Residue swaps in a nanobody modelled against the DNA polymerase III beta subunit of Azospirillaceae

The binder covers a patch of the target that combines greasy, polar and charged residues. L53 and L56 lie on a helix, and V74 and T75 on a strand. Next to them runs a stretch from D77 through S78, L79, H80 and R82 to R84, and acidic D72 and E41 sit at the edges. The target is the beta subunit of DNA polymerase III from Azospirillaceae, possibly a single domain of it; this protein is the sliding clamp that holds the polymerase on DNA. The binder is a nanobody, which reaches the patch mainly through its three variable loops, CDR1, CDR2 and CDR3. All structures and binding effects described here are computed, and none has been measured in a laboratory. Residues are numbered sequentially along each chain as shown.

Target sequence: MNPEQAVSKLRAHEAELHRAGVAHLFLVGDSVPAERGGGVELFLDTHDPRFSLIELADIQDRVRAILGRQSDVVTRDSLHPRLRNRIEAEALCVF

Starting nanobody sequence: QVQLQESGGGLVQAGGSLRLSCTTSGLTSTIVLLSWFRQAPGEEREFVGAIQKIRSGTDYADSVKGRFTISRDNAKNTFYLQMNSLKTEDTAVYYCAALGAGSSADDDDNYYWGQGTQVTVSS

Co-folded model of the target and the binder:
């Protein structure tokens, strides 16, 4: 799976992911990290101040089902501040 | 709930090496960032370095770059701080701190903290 294919699959489920609490979704890197033994990595924004680990786990399960592979999802503000800008610059906007 | 326990501290001569461990338990799959901090007597707590889940990205304070390395062993739920070329100014209590998913990395109050382990570097 390449990054464009992953984005396409996730966009097809945009309405489902919005209902689960995702405001914006981003794909970190491309297939290279997956080839190095890592799964697909994403970060998201949420507008819900009550967004918690429960919602994040649910979204991660949905992403894993949509892509059919190991996936990790974090919130944008949980990225370390010194690393966040680079990760954002390399990310692909899903929606 | 995440619990952290540091180990591996001790007395070492300047120029020597020491490896600290941070063993994690509880909801360890929720950890998205692990940071090392240190505090010398009478000083404020100082950032040493961090490793995050995404890209296994690492960052270090300028004072330790090139000398300290953070790594992770997922099978053991353990993070390491390898400290090389130690200097007397590295003497401090070292803490690991973990951030769970859904929390901001910008606020120290969002972290789970270990008890700390003493590192003493003698000349």
């Amino acid at each position: 799976m390449n990054p464009e294919q992953a984005v396409s699959k996730l966009r097809a489920h945009e309405a489902e992911l919005h209902r689960a609490g995702v405001a914006h979704l981003f794909l970190v890197g491309d297939s290279v990290p997956a080839e190095r033994g890592g799964g697909v990595e994403l970060f998201l924004d949420t507008h819900d101040p009550r967004f918690s680990l429960i919602e994040l786990a649910d979204i991660q399960d949905r992403v894993r089902a949509i892509l059919g592979r190991q996936s990790d999802v974090v919130t944008r503000d949980s990225l370390h501040p010194r690393l966040r800008n680079r990760i954002e610059a390399e990310a692909l906007c899903v929606f | 709930q995440v619990q952290l326990q540091e180990s591996g501290g001790g007395l070492v001569q300047a120029g020597g090496s020491l490896r600290l461990s941070c063993t994690t338990s509880g909801l360890t799959s929720t950890i998205v960032l692990l940071s090392w901090f240190r505090q010398a007597p009478g000083e404020e707590r100082e950032f040493v370095g961090a490793i995050q889940k995404i890209r296994s990205g690492t960052d270090y304070a300028d004072s330790v770059k090139g000398r300290f390395t953070i790594s992770r062993d997922n099978a053991k739920n353990t993070f390491y701080l390898q400290m090389n070329s130690l200097k007397t100014e590295d003497t401090a209590v070292y803490y690991c701190a973990a951030l769970g998913a859904g929390s901001s990395a910008d606020d120290d109050d969002n972290y789970y903290w270990g008890q700390g382990t003493q590192v003493t570097v003698s000349s």

In the starting model, CDR1 places T30 on target L53, V32 on V74 and L33 on H80. In CDR2, I54 packs on V28, E41, V74 and L79, while D59 forms a salt bridge with R82. In CDR3, the backbone of A105 pairs with that of D77, and D106 forms a salt bridge with R84. This is the first working design, and each variant is compared with the working design of its moment.

The first variant joins K53W in CDR2 to S103T in CDR3. K53 rests against target D72, and S103 makes slight contact with T75, D77 and S78. Swapped into the working design, the pair is predicted to impair binding severely, so the design stays as it was. The model gives no trustworthy placement for either new residue. One plausible factor is that tryptophan removes a positive charge beside an acidic residue, but the two swaps cannot be separated.

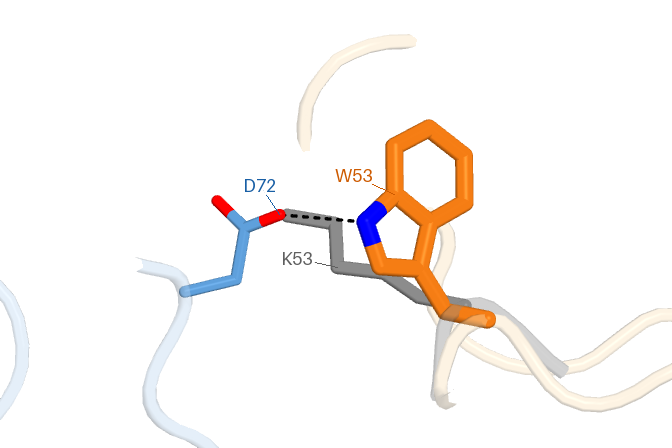
Close-up of K53W near target residue D72, with the old side chain in gray, the new one in orange and the target's residues in blue. In every panel, a dashed line is a polar contact in that particular model; a bond that most other predictions lack is treated as absent in the text.

The next variant is L33N, in CDR1, where the leucine sits against target H80. Its predicted affinity stands level with that of the working design, which is kept. N33 makes only light contact with S78 and H80. Asparagine is smaller and more polar than leucine, so some packing is probably lost, yet the contacts do not show what makes up for it.

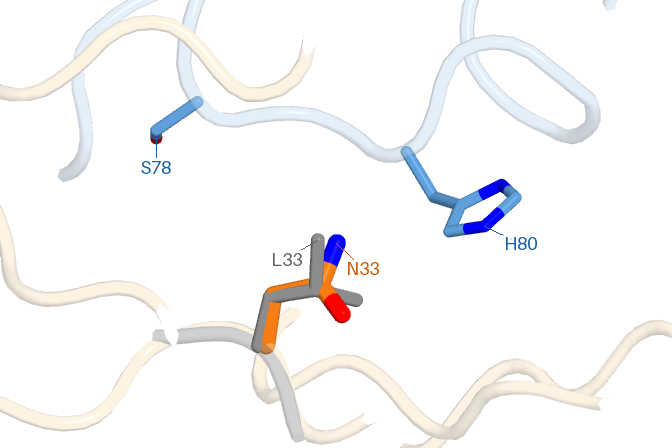
Close-up of L33N with target residues S78 and H80.

A105L changes a CDR3 alanine whose backbone pairs with that of target D77 and whose small side chain lies on S78. The variant's predicted grip on the target is far looser than before, and A105 stays. No reliable pose emerges for L105. The likely reason is size, since leucine needs more room than alanine at a point where the two backbones run close together.

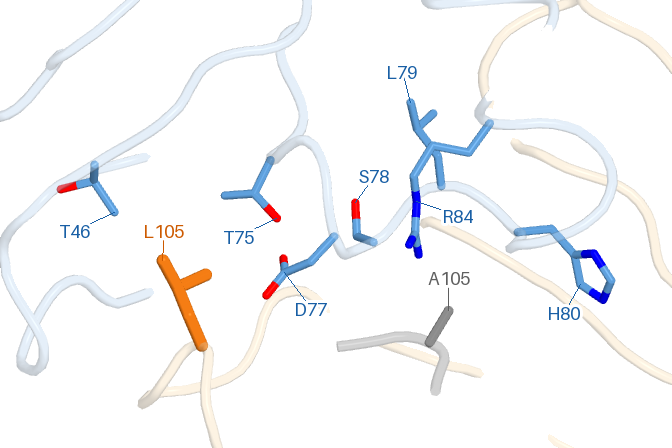
Close-up of A105L, laid onto the earlier design's pose, with target residues T46, T75, D77, S78, L79, H80 and R84.

L99P + S104D alters two CDR3 positions. L99 rests on target S78, and S104 lightly touches D77. The variant is predicted to bind on par with the working design, which is not replaced. P99 keeps only a slight touch on S78, while D104 gains a salt bridge with R84 but sits near the like charge of D77. Attraction and repulsion may roughly offset each other here, though contacts also shift elsewhere: the backbone hydrogen bond from Y60 to R82 is lost, and D59 gains a hydrogen bond to H80.

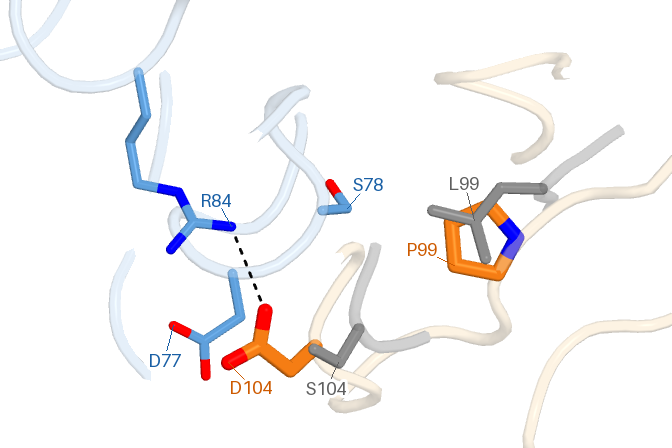
Close-up of L99P + S104D with target residues D77, S78 and R84.

A101Y enlarges a CDR3 alanine that only grazes target L53 and L56. Swapped into the working design, it is predicted to impair binding, so A101 remains. Y101 does pack against both leucines, so the loss comes despite added contact. A plausible inference is that the bulky ring costs more in fit than it returns in packing.

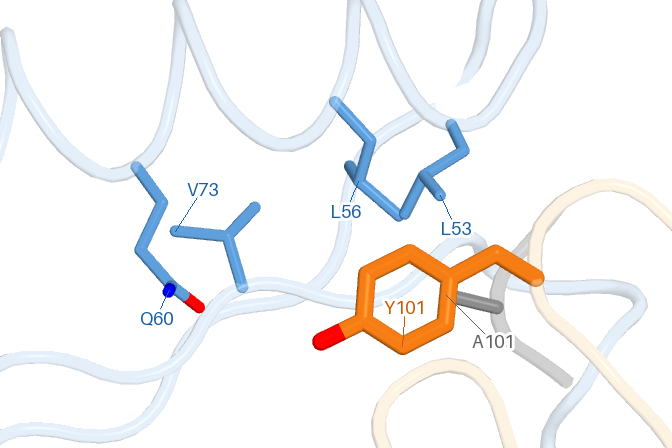
Close-up of A101Y with target residues L53, L56, Q60 and V73.

L33Q returns to the CDR1 leucine that lies on target H80. Predicted affinity after the swap stands below that of the working design, and L33 is retained. Q33 still packs on H80, and its side chain adds a hydrogen bond to the backbone of S78. The listed contacts therefore do not explain the loss.

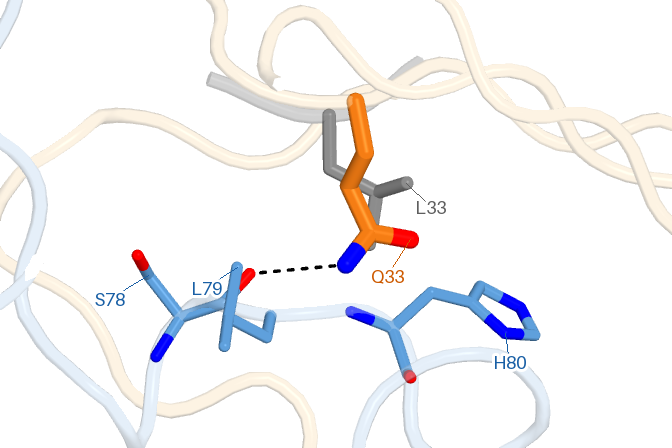
Close-up of L33Q with target residues S78, L79 and H80.

V32N + R55N changes CDR1 and CDR2 together. V32 packs on target V74. R55 packs on V28, forms a salt bridge with E90 and hydrogen-bonds to E41 through its backbone. The variant's predicted grip is tighter than before, and it becomes the working design. N32 still packs on V74, and its side chain now hydrogen-bonds to the backbone of S78. N55 keeps the backbone bond to E41 and packs on I87, but the salt bridge is gone. The new polar contact at N32 may help, though the swaps were not tested apart. D59 also gains a hydrogen bond to H80.

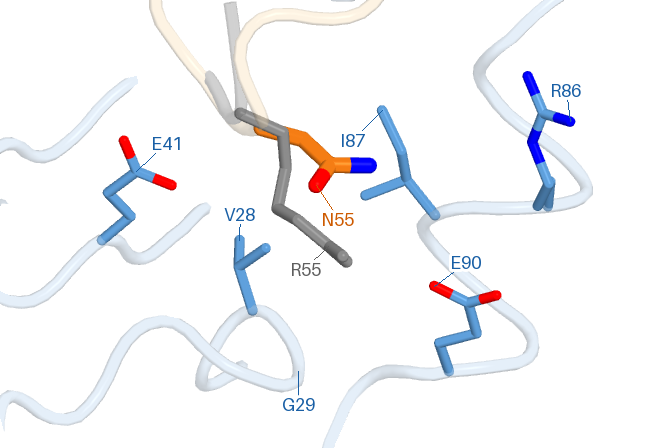
Close-up of R55N with target residues V28, G29, E41, R86, I87 and E90.

L33V + D106M pairs a CDR1 swap with one in CDR3. L33 packs on target H80, and D106 forms a salt bridge with R84. The variant is predicted to show far weaker binding than the working design, which stands. V33 keeps its contact with H80, whereas M106 packs on P81 and can form no salt bridge. Losing the charge opposite R84 is a reasonable suspect, but the pair does not isolate it.

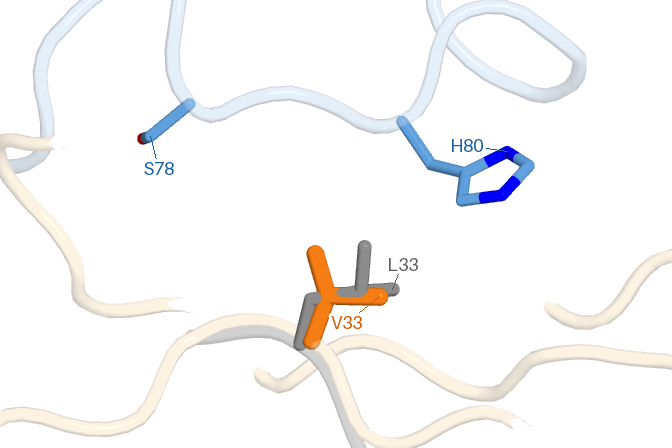
Close-up of L33V with target residues S78 and H80.

D59E + S103A combines CDR2 and CDR3. D59 hydrogen-bonds to target H80, packs on H80 and R82, and forms a salt bridge with R82. S103 makes slight contact with T75, D77 and S78. Swapped into the working design, the pair is predicted to impair binding, and neither change is kept. E59 holds the salt bridge and packs on R82 and L83 but loses H80, while A103 gains a backbone pairing with S78. The longer acid may suit H80 less well, although the share of each swap is unknown.

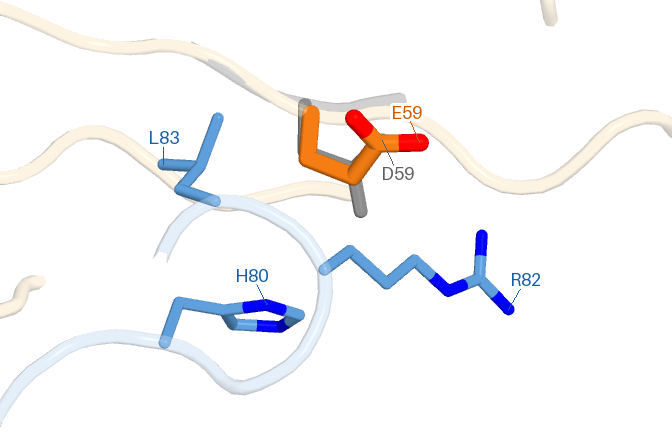
Close-up of D59E with target residues H80, R82 and L83.

T30S trims a CDR1 threonine that lightly touches target L53. Predicted affinity stands level with that of the working design, so T30 stays. S30 packs on L53, and D106 now comes close to the like-charged D77. The two side chains are similar in size and polarity, which probably accounts for the small effect.

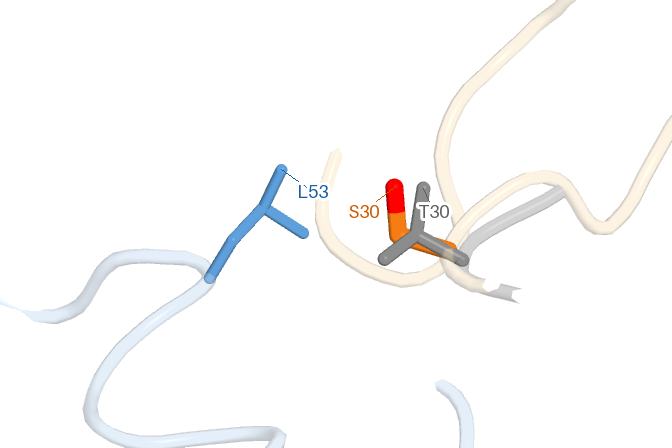
Close-up of T30S with target residue L53.

G57L places a large side chain at a CDR2 glycine that just brushes target L83. The variant's predicted grip is much looser than before, and the glycine is kept. L57 packs on L83, R86 and I87, but D59 loses both its hydrogen bond to H80 and its packing there. The added bulk probably disturbs the neighboring fit.

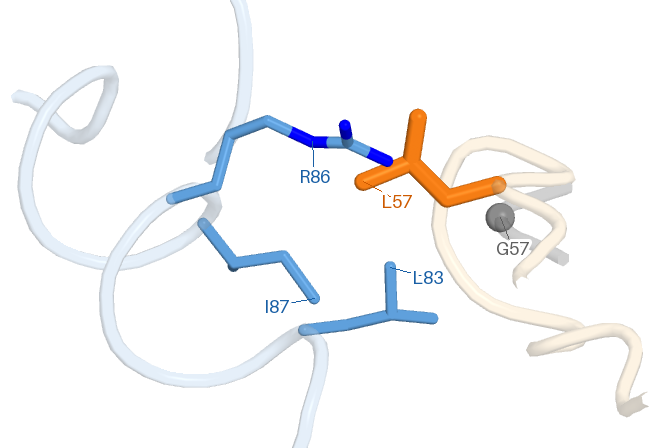
Close-up of G57L with target residues L83, R86 and I87.

K53V tests the CDR2 lysine alone. K53 packs on target D72 and forms a salt bridge with it. The variant's predicted affinity falls below that of the working design, and K53 remains. V53 only grazes E41. Valine carries no charge to pair with D72, which is the likeliest cause.

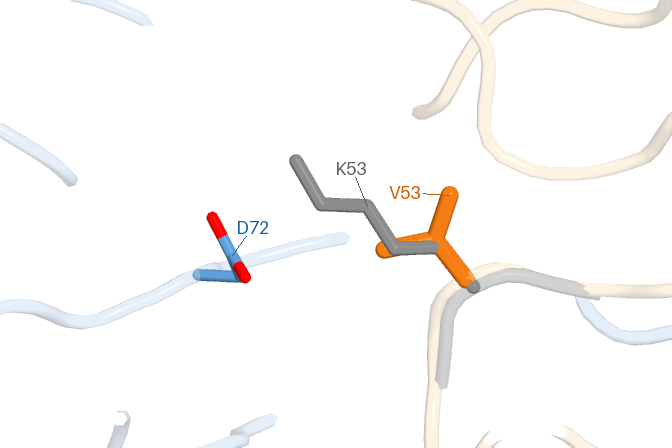
Close-up of K53V with target residue D72.

G57Y revisits the CDR2 glycine and its faint contact with target L83. Swapped into the working design, it is predicted to impair binding severely, so G57 is retained. Y57 packs on L83, R86, I87 and E90 and hydrogen-bonds to E90, yet D59 again loses its contacts with H80. Bulk is the simplest shared explanation for tyrosine and leucine here.

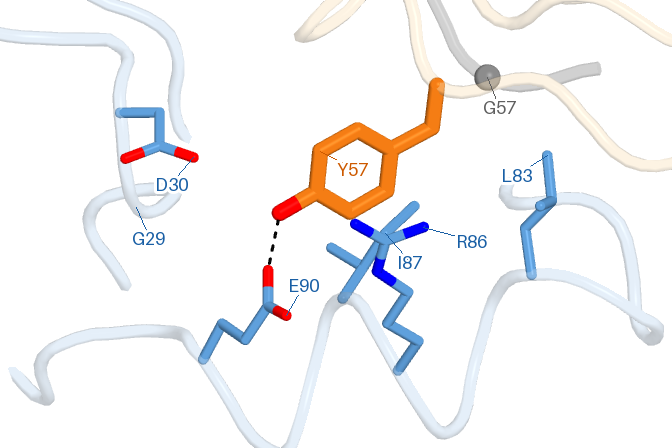
Close-up of G57Y with target residues G29, D30, L83, R86, I87 and E90.

G100T gives a side chain to a CDR3 glycine that lightly touches target S78. Predicted affinity after the swap stands above that of the working design, and T100 is carried forward. T100 packs on L53, a modest contact that may explain the gain. D106 also moves close to the like-charged D77, which would not be expected to help.

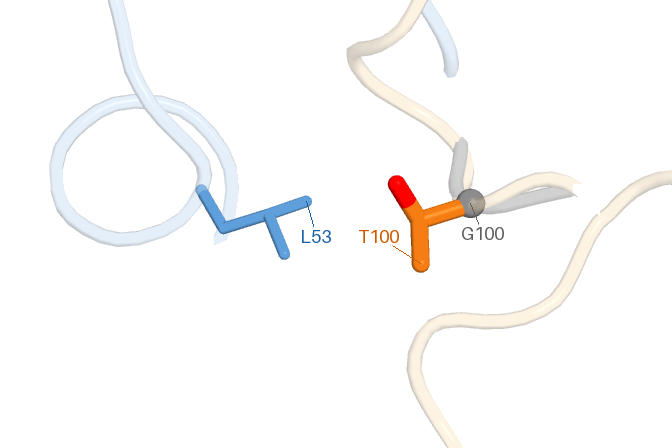
Close-up of G100T with target residue L53.

G102A adds a single methyl group in CDR3, where the glycine makes slight contact with target L53, L56, T75 and S78. The variant's predicted grip is tighter than before, and A102 joins the working design. A102 packs on L53, and S103 gains a backbone pairing with S78. A small nonpolar side chain probably suits the greasy leucine.

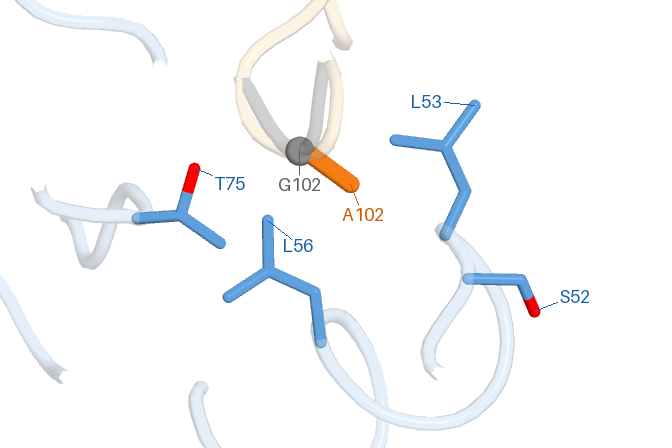
Close-up of G102A with target residues S52, L53, L56 and T75.

A101I enlarges the neighboring alanine, which packs on target V74 and hydrogen-bonds through its backbone to T75 and S78. The variant is predicted to show far weaker binding than the working design, which is unchanged. I101 keeps those backbone bonds and packs on L53, L56 and V74, but T100 loses its packing on L53. Crowding by the larger side chain is the likely reason.

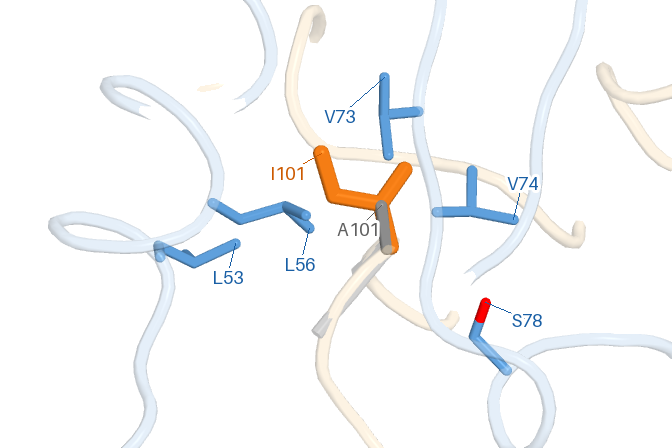
Close-up of A101I with target residues L53, L56, V73, V74 and S78.

The best design overall therefore carries V32N, R55N, G100T and G102A, and its predicted binding is far stronger than that of the starting nanobody.

Final nanobody sequence: QVQLQESGGGLVQAGGSLRLSCTTSGLTSTINLLSWFRQAPGEEREFVGAIQKINSGTDYADSVKGRFTISRDNAKNTFYLQMNSLKTEDTAVYYCAALTAASSADDDDNYYWGQGTQVTVSS

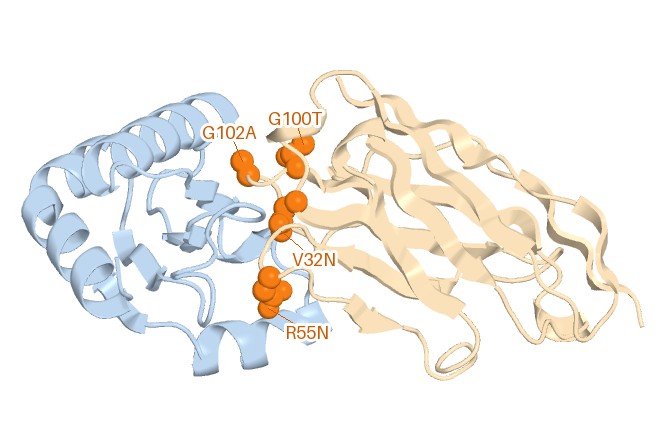
The whole final complex, with the target in pale blue, the binder in pale orange and the side chains that differ from the start shown as orange spheres.

For this target, the predictions favor a binder that matches charge at the edges and stays compact in the middle. Position 53 wants a positive side chain facing target D72; valine alone weakens predicted binding. Acids at 59 and 106 face R82 and R84, and the variants that altered them lost ground, though always alongside a second swap. At 33, leucine on H80 is a sound choice: asparagine matches it, glutamine does worse, and valine was tried only in a losing pair. Asparagines at 32 and 55 are favored together, with their separate shares unresolved.

Along CDR3, small side chains do best. Threonine at 100 and alanine at 102 sit well against L53, whereas 101 should stay alanine, since both tyrosine and isoleucine weaken predicted binding. Alanine at 105 is also favored over leucine, beside the backbone pairing with D77. In CDR2, position 57 is best left as glycine. The broader lesson is that added contact is no guarantee of stronger predicted binding: the large side chains at 57 and 101 touch more of the target and still lose.